# Redesigning a Minibinder for a DUF427 Domain-Containing Protein

The target is a DUF427 domain-containing protein from Devosia.

Target sequence: MQPHSKTSDFTIAPVEGRVHIVVDDAQIIDSRRALRLERPGAPARIYVPMEDIRSDLLLATDERRQTELGEVHLYTVRTATATVENAAEYVSEPAPGVETLRDHVHFLDDKARCEISPV

Starting minibinder, the first reference: GRLPDMTEAEVREYERAVYRELRRRVSRRTARAAMVKVRRAVATVREVAAERGEPFRLTFEIKELSSGWLMLIQPTARFGGVVPVPGPNAR

Structure prediction before any mutation:
Amino acid sequence: MQPHSKTSDFTIAPVEGRVHIVVDDAQIIDSRRALRLERPGAPARIYVPMEDIRSDLLLATDERRQTELGEVHLYTVRTATATVENAAEYVSEPAPGVETLRDHVHFLDDKARCEISPV
Amino acid sequence: GRLPDMTEAEVREYERAVYRELRRRVSRRTARAAMVKVRRAVATVREVAAERGEPFRLTFEIKELSSGWLMLIQPTARFGGVVPVPGPNAR
């Protein structure tokens, strides 16, 4: 049984510009290939390709969750000064309708600062 | 405890195996660049394992991405390092 996941209401579009994501004063990503996900009644989310992330700061965890977007795998960010547990969601197996999010990562709003600037 | 931590010789052999598998997929230049990141990830995973009191013994897995590969460097199923590696189409 599918969760209540009418992804036909979701909008996924490229972000215009560069996306910088900072965790604990460390720049995790500088990407021009980010996607914006918009869902009714929810704040927009930014997803960046896993390939664009500074991998030396990421740790895969054993936490996986089934969500309205499909299966996500949680990642921890480790900087020189801090470990931010479960800071990011990697979309490993996207649900039907949001396949373009495969292998993209969303950094949680309360754990990361995301800035978008013009190209 | 259970299994002893990997020796430095075992880490070198592990890294050689990783390089060999990368070379099946990418150029020598790309594989060598990735190995810099792999060695850093190994060091990080070793540090985290020590902090958590977990054994330091490594495996790896390579997952295909849309424009390359993602290498997972795992001492256990509970955590691991990650290294994205660009593929031929990433140029």

The structures here are computed models, and every gain or loss in binding is likewise a prediction, not a laboratory measurement.

## Leu65 to Phe

What happens when Leu65, on the binder's first strand, becomes the larger, aromatic Phe?

The mutation is predicted to be deleterious, so the reference keeps Leu65. In the reference, Leu65 rests against the target's Glu51 and Asp103. Phe65 keeps both neighbors and also reaches the target's Met50. The added contact does not explain the loss; one possibility is that the bulkier ring fits less comfortably in this space.

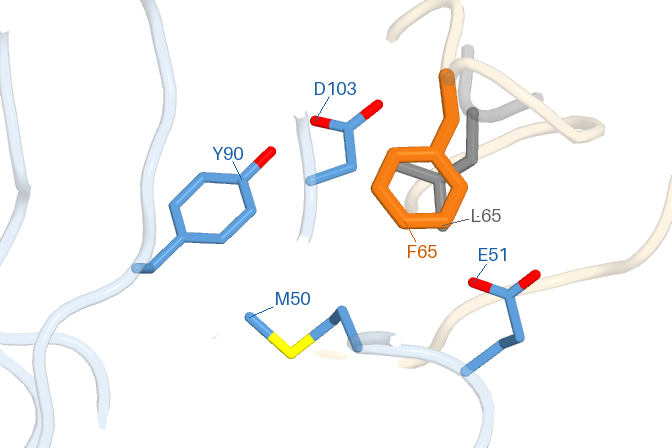
Leu65 to Phe in close-up, with the old side chain gray, the new one orange, and the target's Met50, Glu51, Tyr90 and Asp103 blue. Throughout, dashed lines are the polar contacts of just the one model drawn; the text goes by what most predictions agree on, which may be fewer bonds.

## Val82 to Ile

Can Val82, on the third strand, gain from the slightly longer side chain of Ile?

Predicted affinity decreases, and Val82 stays in the reference. Val82 touches the target's Ser55, Leu58 and Tyr75, while its backbone hydrogen-bonds to Ser55. Ile82 keeps the three side-chain neighbors and adds the target's Met50, but the backbone hydrogen bond is no longer seen. Losing that bond may outweigh the extra nonpolar contact.

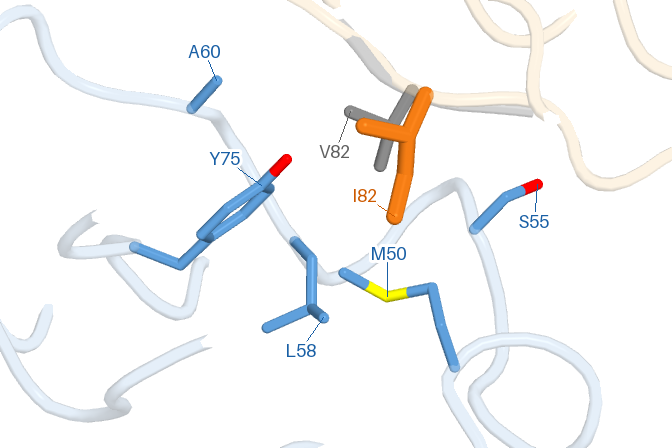
Val82 to Ile, shown with the target's Met50, Ser55, Leu58, Ala60 and Tyr75.

## Ser67 to Pro with Arg78 to Gln

What if two loop residues change together, Ser67 to Pro and Arg78 to Gln?

The pair is predicted to be strongly deleterious, and neither mutation is kept. In the reference, Ser67 hydrogen-bonds to the target's Glu51. The binder's Arg78 lies against the target's Asp62 and pairs with it backbone to backbone. The double mutant yields no trustworthy binding arrangement, so its new contacts cannot be read. Pro67 cannot offer the hydroxyl that Ser67 has, which may contribute, but the two mutations cannot be judged separately.

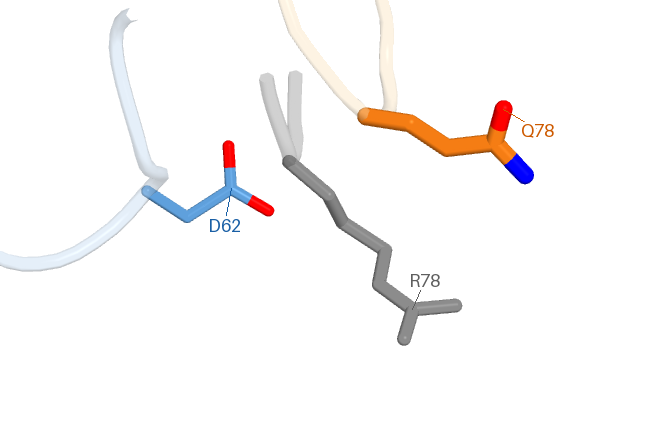
Arg78 to Gln on the binder, with the target's Asp62.

## Leu70 to Gln

How does the second strand respond when nonpolar Leu70 becomes polar Gln?

Predicted affinity drops sharply, and the reference retains Leu70. That residue sits against the target's Met50, a nonpolar partner. With Gln70, the model no longer places the binder reliably on the target. A polar side chain is probably a poorer match for Met50, although that alone may not account for so large a loss.

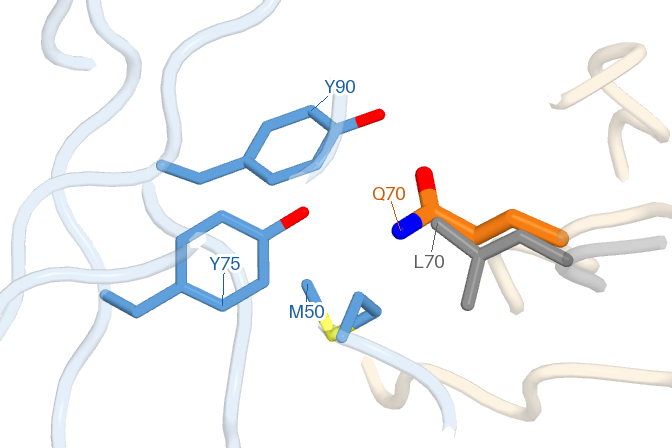
Leu70 to Gln, with the target's Met50, Tyr75 and Tyr90.

## Leu70 to Pro with Val82 to Leu

What becomes of two neighboring strands when Leu70 changes to Pro and Val82 to Leu?

This design is predicted to be far worse, and both original residues remain. The reference has Leu70 against the target's Met50, and Val82 among Ser55, Leu58 and Tyr75 with a backbone hydrogen bond to Ser55. The model of the double mutant is too uncertain to show what replaces them. Proline commonly disrupts strands, so Pro70 is a plausible contributor, but the share due to Leu82 is unknown.

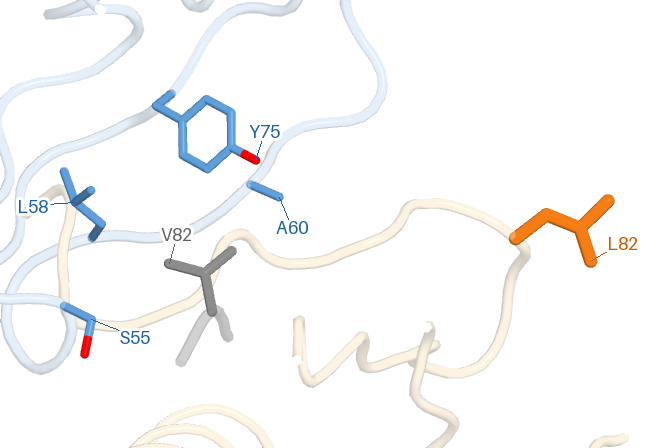
Val82 to Leu, laid onto the earlier design's pose, with the target's Ser55, Leu58, Ala60 and Tyr75.

## Trp69 to His with Val82 to Ile

What if Trp69, on the second strand, changes to His while Val82 changes to Ile?

Together the mutations are predicted to be beneficial, and the reference now carries His69 and Ile82. Neither Trp69 nor His69 has a steady target contact in these models. Ile82 stays beside the target's Ser55, Leu58 and Tyr75, but again without the backbone hydrogen bond to Ser55.

The binder also shifts. Its Glu61 forms a salt bridge with the target's Arg64, and Lys63 reaches Tyr90 and the backbone of Ser92. In exchange, Glu47, Val48 and Glu51 lose their contacts with the target's Arg78. Since Val82 to Ile alone is predicted to be harmful in the starting design, the gain appears to depend on His69, alone or in combination. The contacts do not settle how.

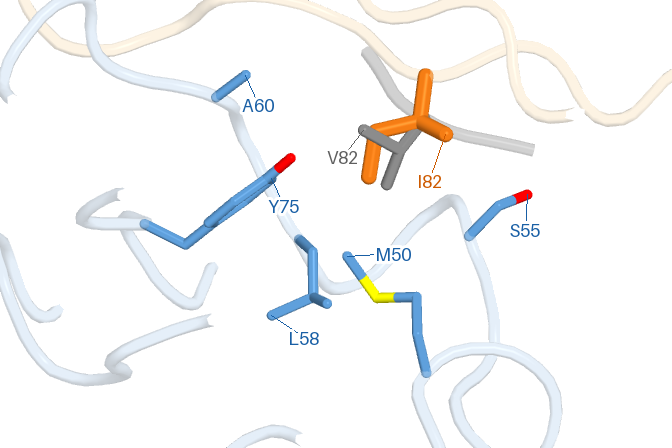
Val82 to Ile in the design that also carries Trp69 to His, with the target's Met50, Ser55, Leu58, Ala60 and Tyr75.

## Met71 to Arg

Can the second strand accept a positive charge if Met71 becomes Arg?

The mutation is predicted to be severely harmful, so Met71 remains. It lies against the target's Met50 and Tyr90. Once Arg replaces it, no dependable docked arrangement emerges. A likely reason is that a long, charged side chain is poorly suited to a place where Met71 makes largely nonpolar contacts.

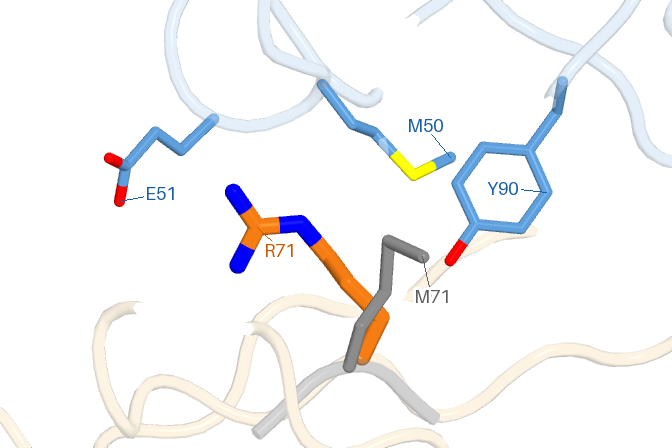
Met71 to Arg, with the target's Met50, Glu51 and Tyr90.

## Ser67 to His

Could His do the work of the small loop residue Ser67?

Predicted affinity decreases, and the reference continues with Ser67. The serine hydrogen-bonds to the target's Glu51. His67 still lies against Glu51, but the hydrogen bond is gone. The larger ring seems to exchange a specific polar link for simple contact, which may explain the loss.

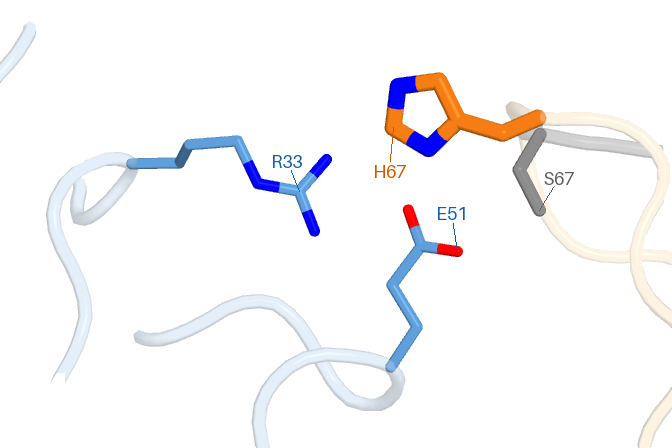
Ser67 to His, with the target's Arg33 and Glu51.

## Ile82 to Lys

What does a charged side chain do on the third strand when Ile82 becomes Lys?

It is predicted to be deleterious, and Ile82 is kept. Ile82 touches the target's Ser55, Leu58 and Tyr75. Lys82 retains the first two, adds Met50 and hydrogen-bonds to the backbone of Ile53, but loses Tyr75. Nearby, the binder's Pro84 also loses its contact with Ser55. Placing a charge in this mostly nonpolar patch probably costs more than the new hydrogen bond returns.

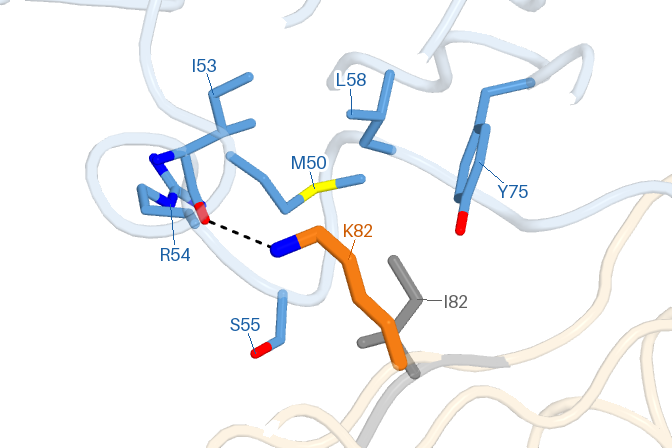
Ile82 to Lys, with the target's Met50, Ile53, Ser55, Leu58 and Tyr75 among the residues drawn.

## Lys63 to Leu with Leu65 to Ile

What if the first strand loses a charge through Lys63 to Leu, while Leu65 becomes Ile?

Predicted affinity falls steeply, and neither mutation enters the reference. Lys63 forms salt bridges with the target's Glu93 and Asp103, hydrogen-bonds to the backbone of Ser92 and touches Tyr90, despite having the like-charged Arg102 nearby. Leu65 rests against Asp103. The double mutant gives no clear interface to compare. Leu63 cannot replace Lys63's salt bridges, a probable part of the problem, but the effect of Ile65 is not isolated.

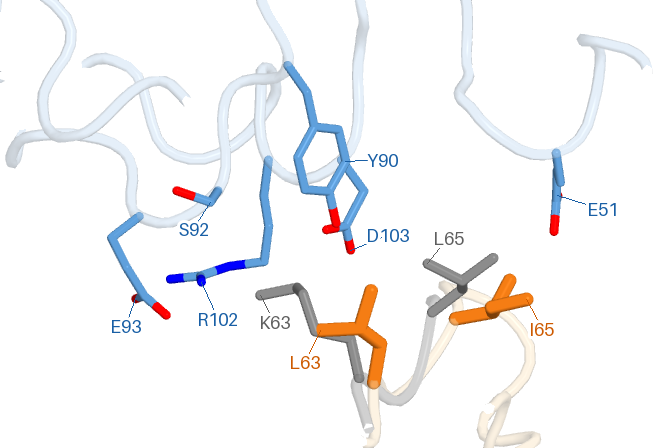
Lys63 to Leu and Leu65 to Ile, laid onto the earlier design's pose, with the target's Glu51, Tyr90, Ser92, Glu93, Arg102 and Asp103.

## Ser67 to Asn with Gly80 to Trp

How does the binder fare when Ser67 becomes Asn and Gly80, on the third strand, becomes Trp?

The combination is predicted to be highly deleterious, so Ser67 and Gly80 stay. Ser67 supplies the hydrogen bond to the target's Glu51, while Gly80 pairs backbone to backbone with the target's Ala60. The mutant's position on the target cannot be modelled with confidence. Trp80 may be too bulky beside that close backbone pairing, but Asn67 changes at the same time, so blame cannot be assigned.

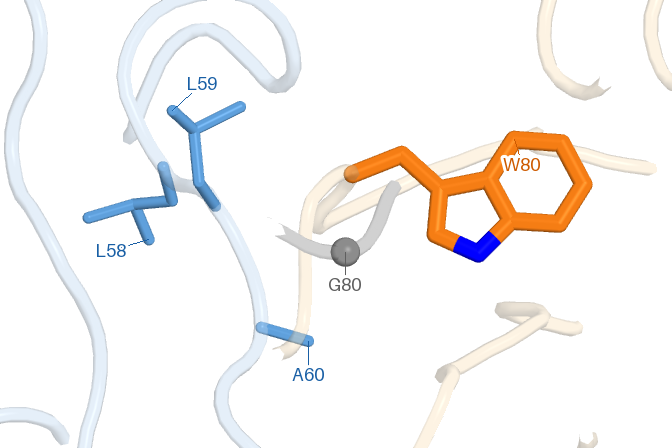
Gly80 to Trp, laid onto the earlier design's pose, with the target's Leu58, Leu59 and Ala60.

## Met71 to Thr

Would the shorter, more polar Thr serve in place of Met71?

Predicted affinity decreases, and Met71 is retained. Its contacts with the target's Met50 and Tyr90 shrink to a slight touch on Met50. Elsewhere, Val48 and Glu51 regain contact with the target's Arg78, but Lys63 loses its hydrogen bond to the backbone of Ser92 and Pro75 moves off Asp62. Thr71 is probably too short to fill the space Met71 occupies.

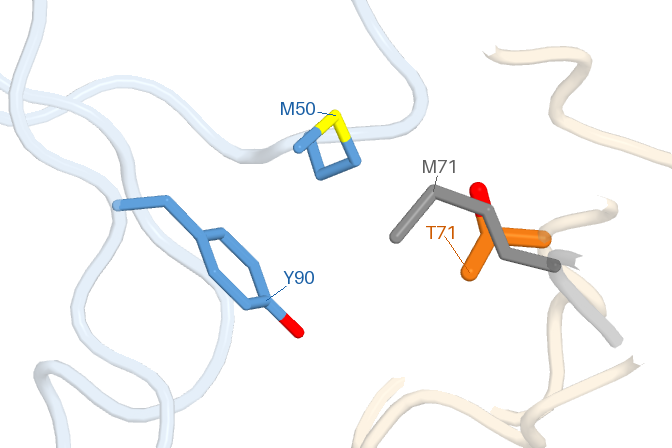
Met71 to Thr, with the target's Met50 and Tyr90.

## Thr76 to Val

Does it matter if Thr76, at the end of the second strand, becomes the similarly sized Val?

The mutation is predicted to be strongly harmful, and Thr76 remains in the reference. The binder's Thr76 pairs through its backbone with the target's Ala60 and Asp62. Val76 keeps only a faint contact with Ala60. Pro75 and Phe79 also lose target contacts, while a new salt bridge between the binder's Arg52 and the target's Glu85 does not compensate. The lost backbone pairing fits the poor result, but why Val should cause it is unclear.

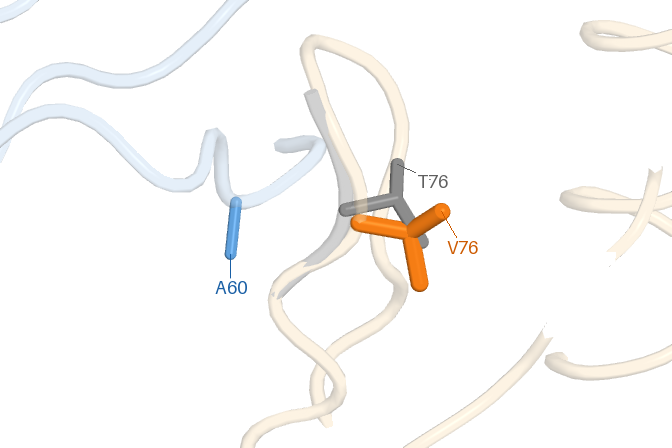
Thr76 to Val on the binder, with the target's Ala60.

## Arg78 to Gly

What follows if the binder's loop residue Arg78 gives up its side chain and becomes Gly?

The mutation is predicted to be helpful, and Gly78 joins the reference. The binder's Arg78 had a salt bridge with the target's Glu85 and a backbone hydrogen bond to the target's Thr76. Gly78 instead pairs backbone to backbone with Asp62.

The whole binder shifts as well. Glu47 forms a salt bridge with the target's Arg78, Val48 meets Leu59 and Arg40 meets Asp56. Some contacts made by Glu61 and Lys63 disappear. Removing the large side chain may let the loop settle differently, making the lost salt bridge affordable.

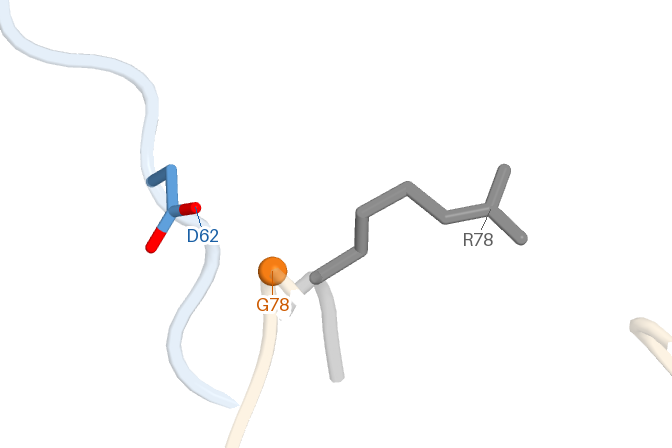
Arg78 to Gly on the binder, with the old binder laid onto the new pose and the target's Asp62 drawn.

## Leu65 to Pro with Ile82 to Leu

Can the first and third strands accommodate Leu65 to Pro and Ile82 to Leu together?

This design is predicted to be much worse, and the reference keeps Leu65 and Ile82. Leu65 contacts the target's Met50 and Asp103. Ile82 contacts Met50, Ser55, Leu58 and Tyr75. After both mutations, the model finds no convincing way to seat the binder. Pro65 may disturb its strand, but the separate effect of Leu82 remains unknown.

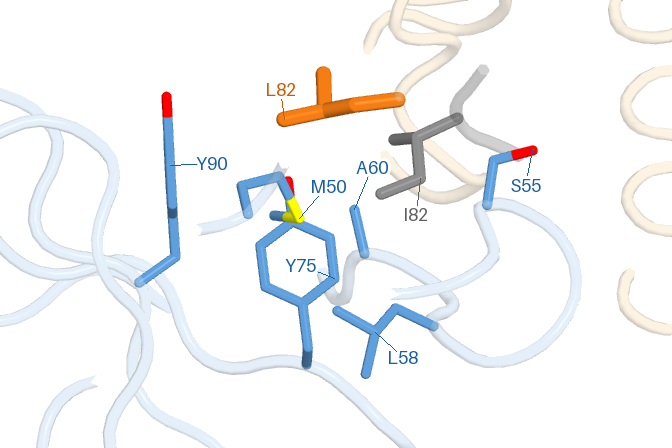
Ile82 to Leu, with the target's Met50, Ser55, Leu58, Ala60, Tyr75 and Tyr90.

## Lys63 to Tyr with His69 to Ile

What if Lys63 becomes aromatic Tyr and His69 becomes nonpolar Ile?

The pair is predicted to be severely deleterious, so both original residues stay. Lys63 hydrogen-bonds to the target's Tyr90 and forms a salt bridge with Asp103. His69 now rests against Glu51. The double mutant's interface is not resolved well enough to interpret. Tyr63 lacks the positive charge needed for the salt bridge, which may matter, but Ile69 could also contribute.

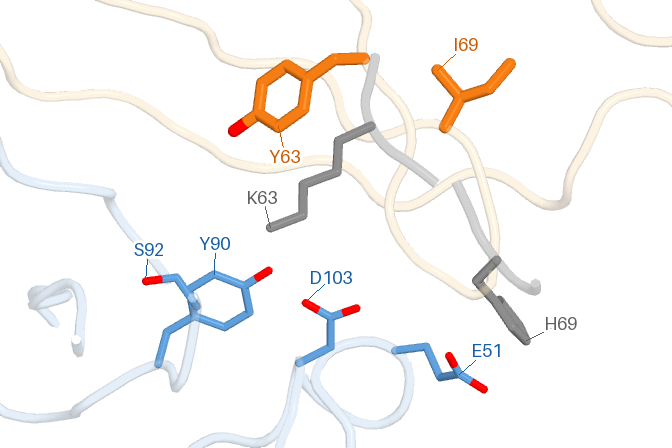
Lys63 to Tyr and His69 to Ile, with the target's Glu51, Tyr90, Ser92 and Asp103.

## His69 to Trp

What happens when His69 is returned to the Trp of the starting design?

Predicted affinity decreases, and His69 is kept. His69 contacts the target's Glu51, whereas Trp69 has no steady contact. Leu65 also loses Met50, and Ser66 loses both its hydrogen bonds to Asp103. His69 may suit this polar, acidic neighbor better than the large, mostly nonpolar Trp.

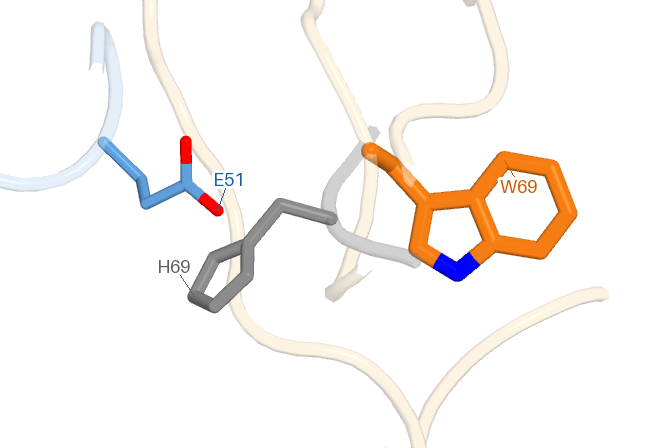
His69 to Trp, with the target's Glu51.

## Lys63 to Arg with Pro84 to Val

How do two strand residues perform when Lys63 becomes Arg and Pro84 becomes Val?

Predicted affinity increases, and the reference takes on Arg63 and Val84. Arg63 keeps the hydrogen bond to the target's Tyr90 and the salt bridge with Asp103, then adds a salt bridge with Glu93 and a hydrogen bond to the backbone of Ser92. It also lies near the like-charged Arg102. Val84 keeps contact with Glu51 but loses Ser55.

Elsewhere, Arg40 leaves Asp56 and Ser66 loses one hydrogen bond to Asp103. Arg63's added polar contacts offer a plausible reason for the gain, but the paired mutations leave Val84's share unresolved.

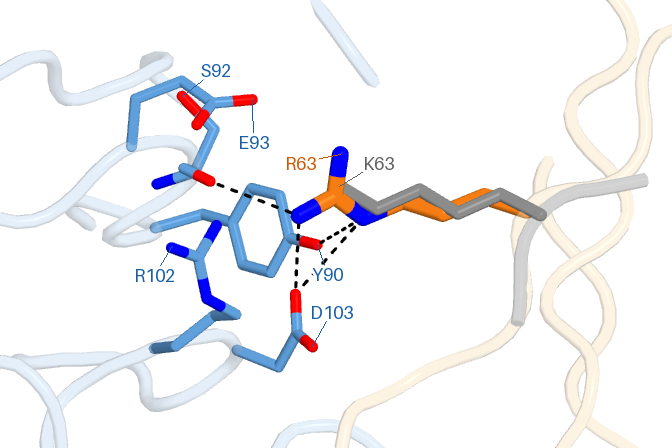
Lys63 to Arg, with the target's Tyr90, Ser92, Glu93, Arg102 and Asp103.

## Ala50 to Arg

Does a large positive side chain at Ala50, on the second helix, alter the outcome?

The mutation is predicted to be neutral, leaving the reference as it was. Neither Ala50 nor Arg50 makes a steady contact with the target. That absence fits the unchanged prediction.

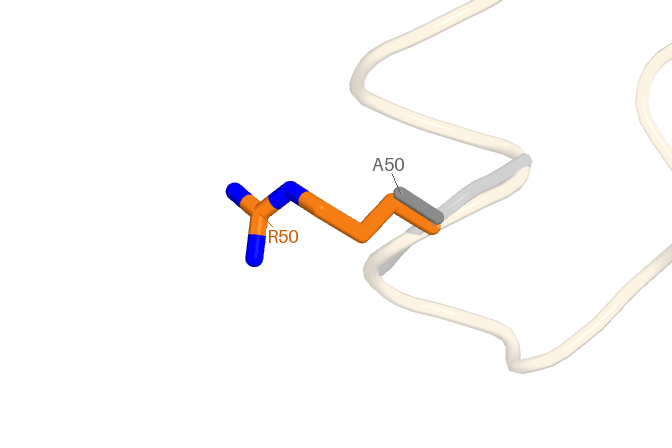
Ala50 to Arg, where no target residue is close enough to be drawn.

## The best design and what this target wants

The best design is therefore the reference carrying Arg63, His69, Gly78, Ile82 and Val84. Its predicted affinity is far above that of the starting design, and its modelled interface is confident.

Best design: GRLPDMTEAEVREYERAVYRELRRRVSRRTARAAMVKVRRAVATVREVAAERGEPFRLTFEIRELSSGHLMLIQPTAGFGGIVVVPGPNAR

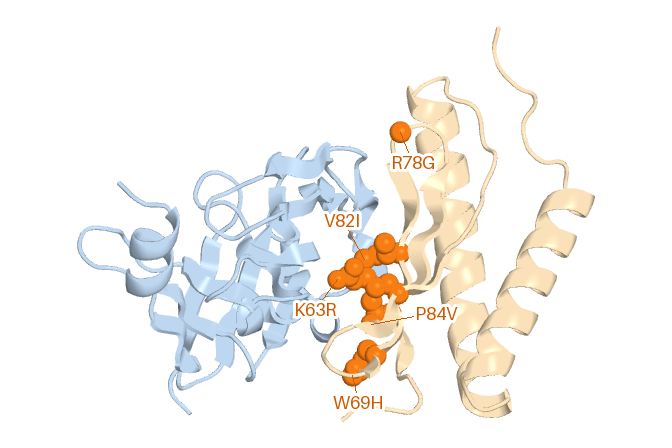
The whole final complex, with the target pale blue, the binder pale orange and the side chains that differ from the start as orange spheres.

The predictions favor a positively charged residue at position 63, facing the target's Tyr90, Ser92, Glu93 and Asp103. Arg appears in the best design, though its advantage over Lys was tested only alongside Val84. Leu and Tyr at 63 both accompany large losses, each with a second mutation.

Around the target's Met50, the predictions favor Met71 over charged Arg or shorter Thr. Leu70 is also worth keeping: Gln alone is strongly disfavored, and Pro fails in a pair. At position 65, Leu is preferred to Phe, while Ile and Pro appear only in unsuccessful pairs.

Position 82 calls for a nonpolar side chain near Met50, Ser55, Leu58 and Tyr75. Ile works in the best design, but its value depends on context, since it is disfavored alone in the starting design. Lys is unfavorable there, and Leu appears only in failed combinations.

Near the target's Glu51, Ser67 is preferred to His, with Pro and Asn tested only in losing pairs. His69 is favored over Trp. At position 78, Gly improves on Arg, so a salt bridge is not always worth keeping. Backbone pairing by Thr76 and Gly80 also deserves protection: Val76 is strongly disfavored, while the warning against Trp80 is less certain because Ser67 changed too.

On the second helix, Glu47 and Glu51 form salt bridges with the target's Arg78, and Arg52 does so with Glu85. These are sensible contacts to preserve, although no mutation tested them directly. Overall, the predictions favor matching charge at the polar edge, keeping nonpolar side chains around Met50, and avoiding Pro or unnecessary bulk in the strands that meet the target.